How does a small antibody domain hold on to a surface that is mostly charged and polar, with only scattered greasy patches? That is the problem posed by this site on the target, a YlxR domain-containing protein. Helices, strands and loops all contribute to it, acidic side chains are plentiful, and a binder must pair with charge without burying a charge that has no partner. The binder is a nanobody, which reaches its target mainly through three loops, CDR1, CDR2 and CDR3. Structures and outcomes here are all computed: a structure prediction model's view of the interface, not an assay, decides whether a mutant counts as better or worse.

The target sequence is: MNTIKKTPQRTCVICRTVGSKRGLLRVVRTPEGHVQVDPSGRLSGRGAYLCREGRCLNMALKDNKIEHILKVKISPEDRESLKTAIGEYIKEQAVV

The starting nanobody, the first incumbent, is: QVQLVESGGGLVQTGDSLRLSCAASGRTEGIQYLGWFRQAPGKERELVAAITILTDRTYYADFAKGRFTISRDNAKNMLYLRMSSLKPEDTAVYYCAASLKNHKKFPPENFDYWGQGTQVTVSS

Predicted complex (target, then binder):
């Protein structure tokens, strides 16, 4: 009886809170070098995880932390797409 | 590559309901938005509804509000459009579309992949 069952855990790169993979938002650098939100969690590439709370999401957009963690310069097109996705997510939380 | 195949179109009467389906296959993991568009003869292709993958937030054209419902089944890679209270002006070819980028607006040029369309004809 030595089997340990663990749900995969990830840490928010902004606040360092530990959560499940599904409880955090994944941002990925694909092998092609594009940066995007990964809703399914199944996109190939290097990932960074964020709390789904607006404070952490806003801080991630303001700083170059995601570029540092993913070791990539985010193109203007990918930056705008990322801002749009995160902005919609923050707006949805404000309704609650 | 993403492949989109619509089905469920047909000839119906005014006031009827119809459910359109769209099967997505291929490299679907990158999809950020899914949508339904329609095009009547001699008119430009127009948005009917869109849904975001991240939040399942839905968007509807004014003519669709209250009559049409967009939904999806992630496990089956299916997108649906339930249409009710159909009118002759809803007669069009209906297209499923997918976008790999998050956009603030949903014009046709913001969608990267398209199905071949399914005809919906609503008679008087």
């Amino acid at each position: 009886m030595n089997t340990i069952k663990k749900t995969p855990q990830r840490t928010c790169v902004i606040c360092r809170t530990v959560g499940s993979k599904r409880g955090l938002l994944r941002v990925v650098r694909t092998p092609e070098g594009h940066v995007q939100v990964d809703p399914s969690g199944r996109l190939s590439g290097r990932g960074a995880y964020l709390c789904r709370e607006g404070r952490c999401l806003n801080m991630a957009l303001k700083d170059n932390k995601i570029e540092h963690i993913l070791k990539v310069k985010i193109s203007p097109e990918d930056r705008e797409s990322l801002k749009t996705a995160i902005g919609e997510y923050i707006k949805e939380q404000a309704v609650v | 590559q993403v492949q989109l195949v619509e089905s469920g179109g047909g000839l119906v009467q005014t006031g009827d309901s119809l459910r359109l389906s769209c099967a997505a296959s291929g490299r679907t993991e990158g999809i950020q938005y899914l949508g339904w568009f329609r095009q009547a003869p001699g008119k430009e292709r127009e948005l009917v509804a869109a849904i975001t993958i991240l939040t399942d937030r839905t968007y509807y054209a004014d003519f669709a509000k209250g009559r049409f419902t967009i939904s999806r089944d992630n496990a089956k890679n299916m997108l649906y459009l339930r249409m009710s209270s159909l009118k002759p002006e809803d007669t069009a070819v209906y297209y499923c579309a997918a976008s790999l980028k998050n956009h603030k607006k949903f014009p046709p040029e913001n969608f990267d992949y398209w199905g071949q369309g399914t005809q919906v004809t609503v008679s008087s």

Residues are numbered sequentially along each chain, not by an antibody scheme. The model does not place the starting nanobody on the target with confidence, so its contacts cannot be read reliably.

## Arg27, Glu29 and Leu54

Q: Arg27→Tyr + Glu29→Gln + Leu54→Trp changes two CDR1 residues and one in CDR2. Two charges go, and two aromatic rings arrive. What happens to predicted binding?

A: This mutant is predicted to bind worse, and the incumbent stays. Neither version has a trustworthy placement on the target, so no contact explains the drop. Nor can the loss be assigned to one mutation, since the three are made together.

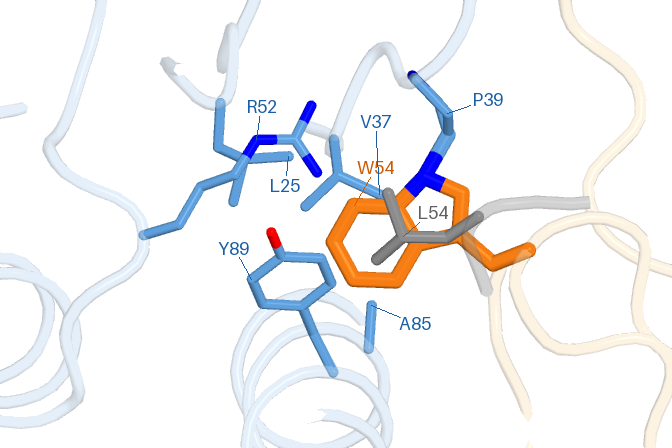
Leu54→Trp, with the old side chain in gray, the new one in orange and the target's residues, including Val37, Pro39 and Tyr89, in blue. Each close-up shows one of several predicted models, with close polar atoms joined by dashes; the text goes by what most predictions agree on, which may be fewer bonds.

## Asn102 to lysine

Q: Asn102 sits in CDR3. Asn102→Lys replaces a short, neutral, polar side chain with a long, positively charged one. Does an acidic target reward the extra charge?

A: The mutation is predicted to impair binding, so the incumbent is unchanged. The interface is still unresolved before and after, and the contacts give no reason. What the result does suggest is that adding positive charge is not enough by itself, even opposite a target rich in acids.

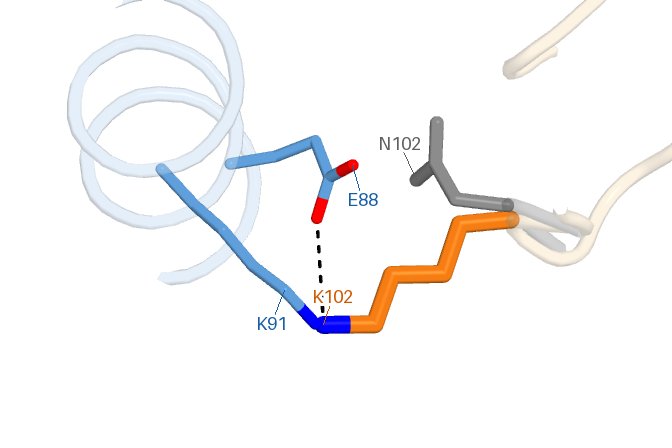
Asn102→Lys in CDR3, with the old binder laid onto the new pose and the target's Glu88 and Lys91 drawn.

## His103 to lysine

Q: One position along CDR3, His103→Lys exchanges an aromatic ring for a flexible, charged chain. Is this a better place for a lysine?

A: Predicted affinity decreases, and the incumbent carries on as before. Once again the model commits to no arrangement for either version, so the role of His103 at the interface stays unknown. The mutation removes a ring and adds a charge at the same time, and this comparison cannot separate the two effects.

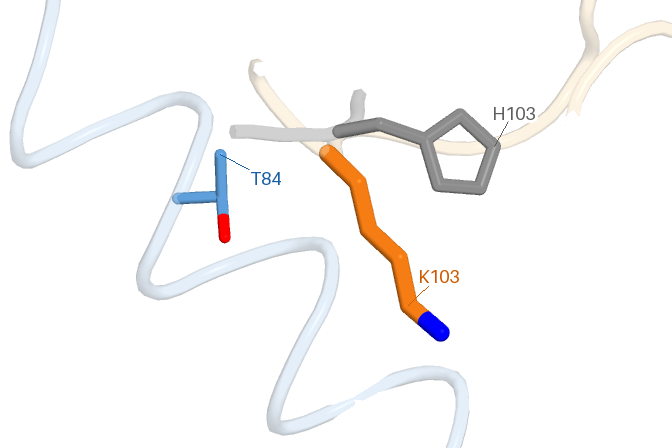
His103→Lys in CDR3, drawn beside the target's Thr84.

## Arg57 to tyrosine

Q: Arg57 lies in CDR2. Arg57→Tyr gives up a positive charge but keeps a large side chain, now aromatic. Can a ring stand in for the charge?

A: Not according to the model: the mutant is predicted to bind worse, and Arg57 remains in the incumbent. With no dependable placement on either side of the comparison, the contacts are silent. One possible reading is that the positive charge matters here more than bulk does.

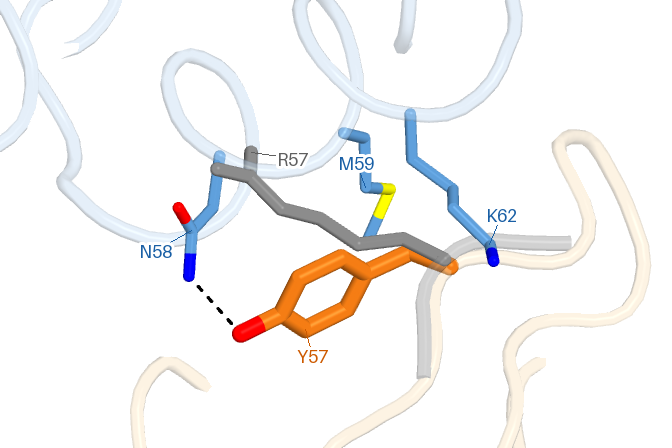
Arg57→Tyr in CDR2, with the old binder laid onto the new pose and the target's Asn58, Met59 and Lys62 drawn.

## Glu29 to tyrosine

Q: Glu29 is in CDR1. Glu29→Tyr replaces a negative charge with a large aromatic side chain. How does this loop take the change?

A: It is predicted to impair binding, and the incumbent keeps Glu29. The model is still unsure how either version sits, so no lost or gained contact can be named. The result is at least compatible with a negative charge being useful at this position.

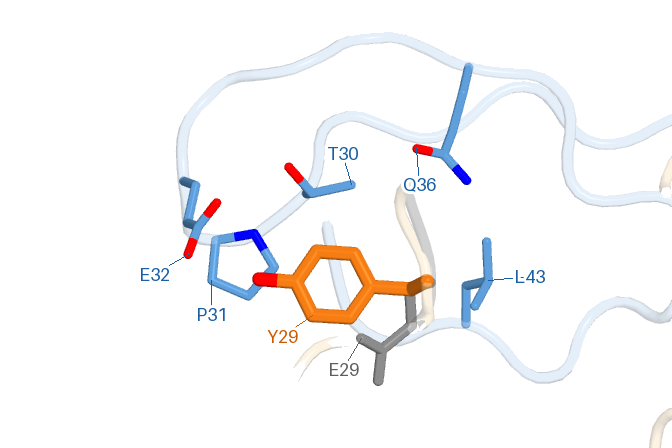
Glu29→Tyr in CDR1, with the old binder laid onto the new pose and target residues including Glu32, Gln36 and Leu43 drawn.

## Lys101 to arginine

Q: Lys101 is in CDR3. Lys101→Arg keeps the positive charge but changes the group that carries it, from a single amine to a broader, flat guanidinium. Is that enough to matter?

A: Yes. The mutant is predicted to bind better and becomes the new incumbent. The old contacts were unreadable, but the new ones are clear: Arg101 forms a salt bridge with the target's Asp78 and lies against Glu77 and Ser81. A likely reason is that arginine's broader charged group suits this acidic stretch of helix, where it can pair with one residue and still rest against others.

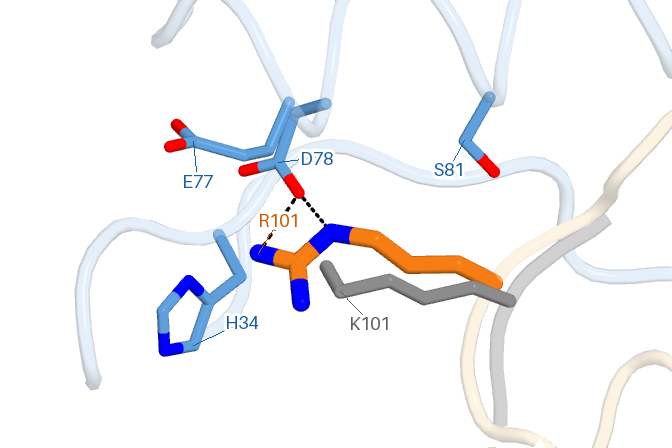
Lys101→Arg in CDR3, with the target's Glu77, Asp78 and Ser81 drawn.

## Asp56 to glycine

Q: Asp56 sits in CDR2. Asp56→Gly removes a negative charge and the entire side chain with it. What does the interface make of the gap?

A: Predicted affinity increases, and this mutant, which also carries Arg101, is the next incumbent. Yet neither Asp56 nor Gly56 keeps a steady contact with the target, so the contacts do not explain the gain. Tentatively, losing a negative charge may ease repulsion from a target with so many acids of its own.

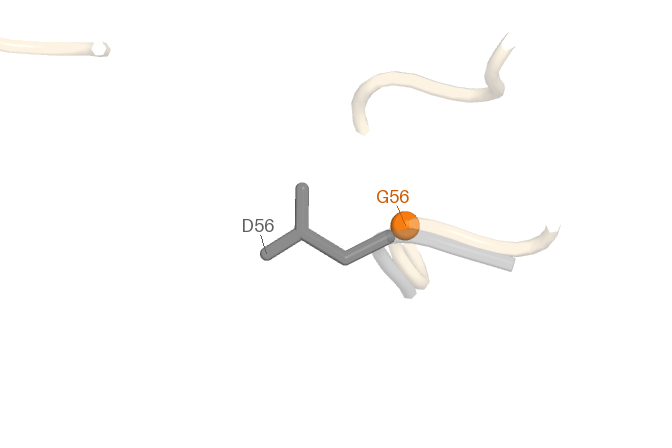
Asp56→Gly in CDR2, where no target residue lies close enough to be drawn.

## Gly30 to proline

Q: Gly30, in CDR1, is the most flexible kind of residue. Gly30→Pro puts the most rigid kind in its place. Does the loop tolerate it?

A: The mutation is predicted to impair binding, so Gly30 stays. The contacts alone would not have foretold this. The backbone of residue 30 hydrogen-bonds to the target's Gln36 in both versions, Pro30 adds contact with Leu43, and the binder's Glu29 now lies against Arg42. Perhaps proline's stiffness costs the loop more than the added contacts return.

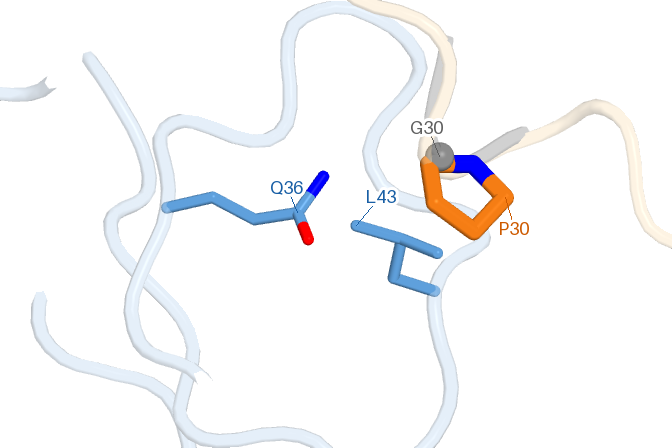
Gly30→Pro in CDR1, with the target's Gln36 and Leu43 drawn.

## Leu100 to histidine

Q: Leu100 is near the start of CDR3. Leu100→His trades a greasy side chain for a polar aromatic one. Does the interface notice?

A: Hardly. Predicted binding is about the same, and the incumbent is kept. Leu100 only grazes the target's Gln36, and His100 does no more. Elsewhere the binder's Gln32 comes to rest against Gln36, with no clear benefit. A side chain with so little contact probably has little to lose.

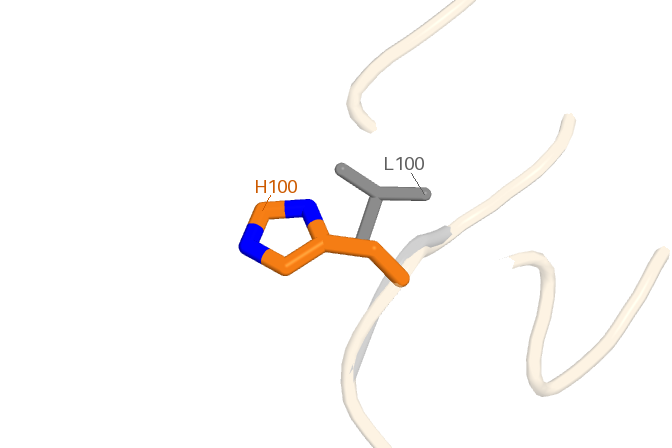
Leu100→His in CDR3, where no target residue is close enough to be drawn.

## Gly30, Leu100 and Lys104

Q: Gly30→Gln + Leu100→Arg + Lys104→Asn touches CDR1 once and CDR3 twice. A side chain appears at residue 30, while a positive charge arrives at 100 and another leaves at 104. What is the net effect?

A: The mutant is predicted to bind worse, and the incumbent holds. The backbone hydrogen bond from Gly30 to the target's Gln36 is gone, and Gln30 makes only slight contact with Gln36 and Leu43. Arg100 grazes His34 and Gln36, while residue 104 is marginal to Thr84 before and after. The lost hydrogen bond may contribute, but the three mutations are not separated.

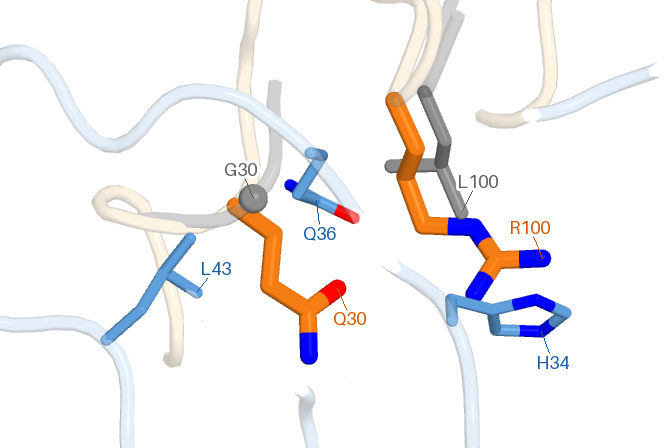
Gly30→Gln + Leu100→Arg, with the target's His34, Gln36 and Leu43 drawn.

## Arg27, Gln32 and Arg101

Q: Arg27→Asn + Gln32→Ser + Arg101→Tyr shortens two CDR1 side chains and replaces a CDR3 charge with a ring. Both lost charges are positive. Can the interface absorb that?

A: It is predicted to bind far worse, and the incumbent is retained. In the incumbent, Arg27 forms a salt bridge with the target's Glu32, the Gln32 side chain hydrogen-bonds to the backbone of Val37, and Arg101 pairs with Asp78 while touching Glu77 and Ser81. In the mutant the model loses its confident placement altogether. Losing two charge pairs at once is a plausible cause, though no single mutation can be blamed.

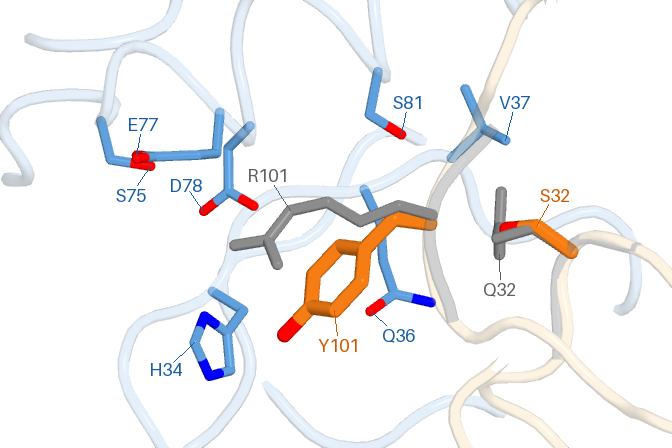
Arg101→Tyr + Gln32→Ser, with the variant laid onto the earlier design's pose and target residues including Val37, Glu77 and Asp78 drawn.

## Arg57, Arg101 and Asn102

Q: Arg57→Leu + Arg101→Tyr + Asn102→Ser spans CDR2 and CDR3. Two positive charges leave, and an amide shrinks to a hydroxyl. What remains of the interface?

A: Very little that the model can trust: the mutant is predicted to bind far worse, and the incumbent stands. There, Arg57 makes salt bridges with the target's Glu88 and Glu92, and Arg101 has its pairing with Asp78. Asn102 hydrogen-bonds through its backbone to Ser81 and sits against Ser81, Thr84 and Ala85. Neither leucine nor tyrosine can replace a positive charge facing acids, which may account for much of the fall, but the shares are unknown.

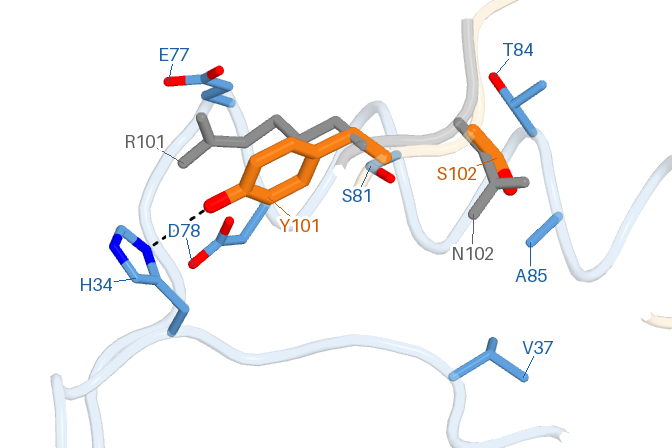
Arg101→Tyr + Asn102→Ser in CDR3, with target residues including Asp78, Ser81 and Thr84 drawn.

## Ile53, Thr55 and Asn102

Q: Ile53→Leu + Thr55→Met + Asn102→Thr alters two CDR2 residues and one in CDR3, with no change in charge. Are such gentle-looking swaps safe?

A: Predicted affinity decreases sharply, and the incumbent survives. Its Ile53 rests on the target's Pro39, its Thr55 on Tyr89 and Glu92, and its Asn102 on the Ser81, Thr84 and Ala85 patch. None of these can be read in the mutant, whose placement is uncertain. The fit may depend on side-chain shape and size as well as charge, but which mutation does the harm is not shown.

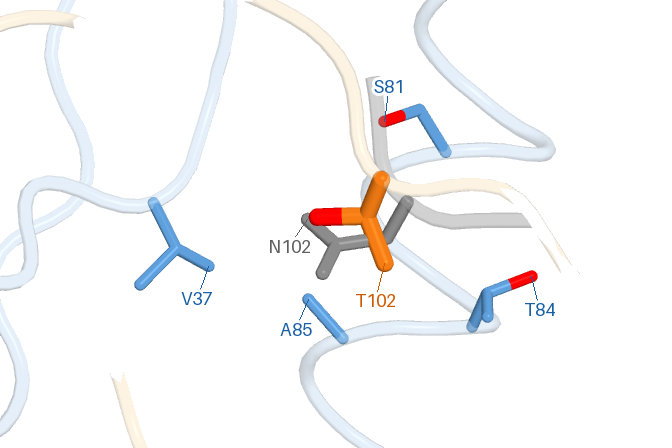
Asn102→Thr in CDR3, with the target's Ser81, Thr84 and Ala85 drawn.

## Glu29 to aspartate

Q: Glu29→Asp, in CDR1, keeps the negative charge and shortens the side chain. Does the length matter?

A: Predicted binding is essentially unchanged, so the incumbent keeps Glu29. The contacts do change: Glu29 only lies against the target's Leu43, whereas Asp29 forms a salt bridge with Arg42, hydrogen-bonds to Ser40 and touches both Arg42 and Leu43. Opposite charges explain the new pairing, but not why it brings no overall gain.

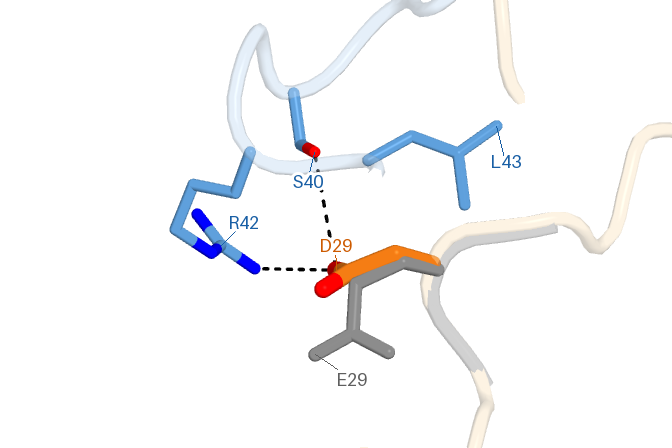
Glu29→Asp in CDR1, with the target's Ser40, Arg42 and Leu43 drawn.

## Arg101 to threonine

Q: Arg101→Thr puts a small, neutral side chain in place of the CDR3 arginine, with nothing else altered. How much rests on this one residue?

A: A great deal, it seems: the mutant is predicted to bind far worse, and Arg101 stays in the incumbent. The salt bridge to the target's Asp78 and the contacts with Glu77 and Ser81 give way to an interface the model cannot place. Threonine has neither the charge nor the reach to replace them, and here no other mutation shares the blame.

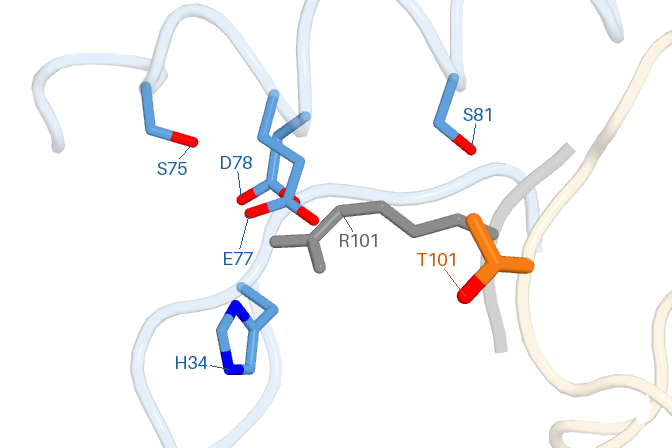
Arg101→Thr in CDR3, with target residues including Glu77, Asp78 and Ser81 drawn.

## Glu29, Ile31 and Tyr33

Q: Glu29→Asp + Ile31→Thr + Tyr33→Gln rewrites much of CDR1. Aspartate returns, now alongside two swaps towards smaller or more polar side chains. Does the company change the result?

A: Markedly. The mutant is predicted to bind far better and replaces the incumbent. Asp29 makes the same contacts with Ser40, Arg42 and Leu43 as it does alone, where it brings no clear gain. The improvement therefore depends on Ile31→Thr, Tyr33→Gln or the combination. Yet Thr31 and Gln33 have no steady target contact, and Tyr33 had only a slight one with Thr84. The new contacts come from unchanged residues: Gln32 against Gln36, and Thr52 hydrogen-bonding to Glu88. Why they appear is not clear from the contacts.

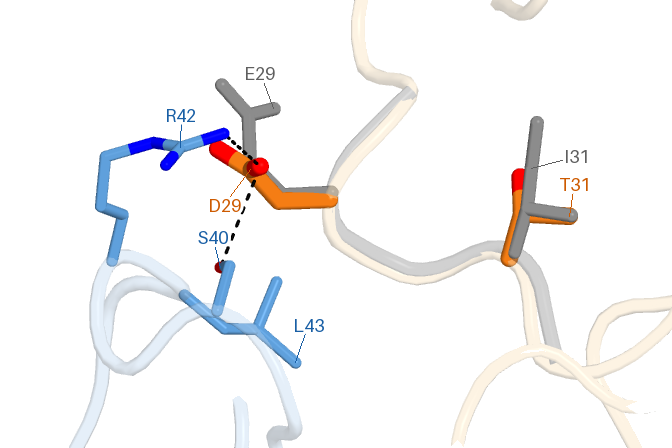
Glu29→Asp + Ile31→Thr in CDR1, with the target's Ser40, Arg42 and Leu43 drawn.

## The best design and what the target wants

This last mutant is the overall best, and it is predicted to bind far better than the starting nanobody. It carries Glu29→Asp, Ile31→Thr, Tyr33→Gln, Asp56→Gly and Lys101→Arg.

The final sequence is: QVQLVESGGGLVQTGDSLRLSCAASGRTDGTQQLGWFRQAPGKERELVAAITILTGRTYYADFAKGRFTISRDNAKNMLYLRMSSLKPEDTAVYYCAASLRNHKKFPPENFDYWGQGTQVTVSS

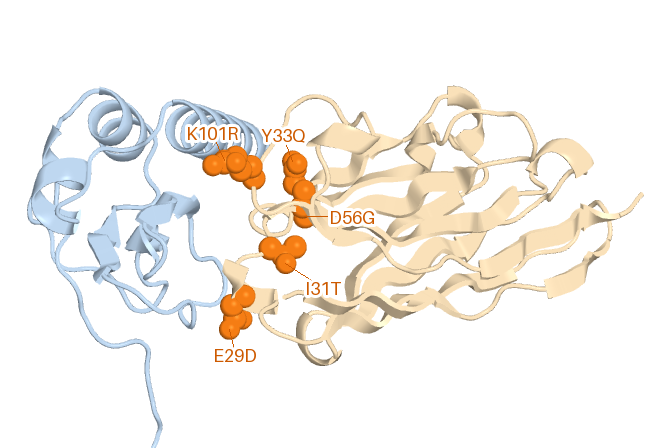
The whole final complex, with the target in pale blue, the binder in pale orange and the side chains that differ from the start as orange spheres.

The predictions favor a binder that answers this target's charges one by one. Arg101 is the best-supported position: arginine is preferred to lysine, and threonine alone is severely damaging. It faces Asp78, with Glu77 and Ser81 beside it. Arg57, facing Glu88 and Glu92, and Arg27, facing Glu32, also look worth keeping, though the evidence for Arg27 comes only from combined mutations. At residue 29 a negative charge suits the target's Arg42. Aspartate makes more contacts than glutamate, but pays off only alongside the changes at 31 and 33.

Between the charges, fit matters. Ile53 and Leu54 cover the greasy patch around Val37, Pro39, Ala85 and Tyr89, while Thr52, Thr55 and Tyr59 hydrogen-bond to Glu88. Asn102 suits the Ser81, Thr84 and Ala85 patch: lysine there is predicted to be worse, and serine and threonine appear only in mutants that fail badly as a group. Gly30 is best left as glycine, while Leu100 tolerates histidine.

What to avoid, then, is removing a positive charge that faces an acid, adding one where no partner is evident, stiffening CDR1 at residue 30, or changing several contact residues at once. The gain from Asp56→Gly is a reminder that a residue without steady contact can still matter, even when the reason stays hidden.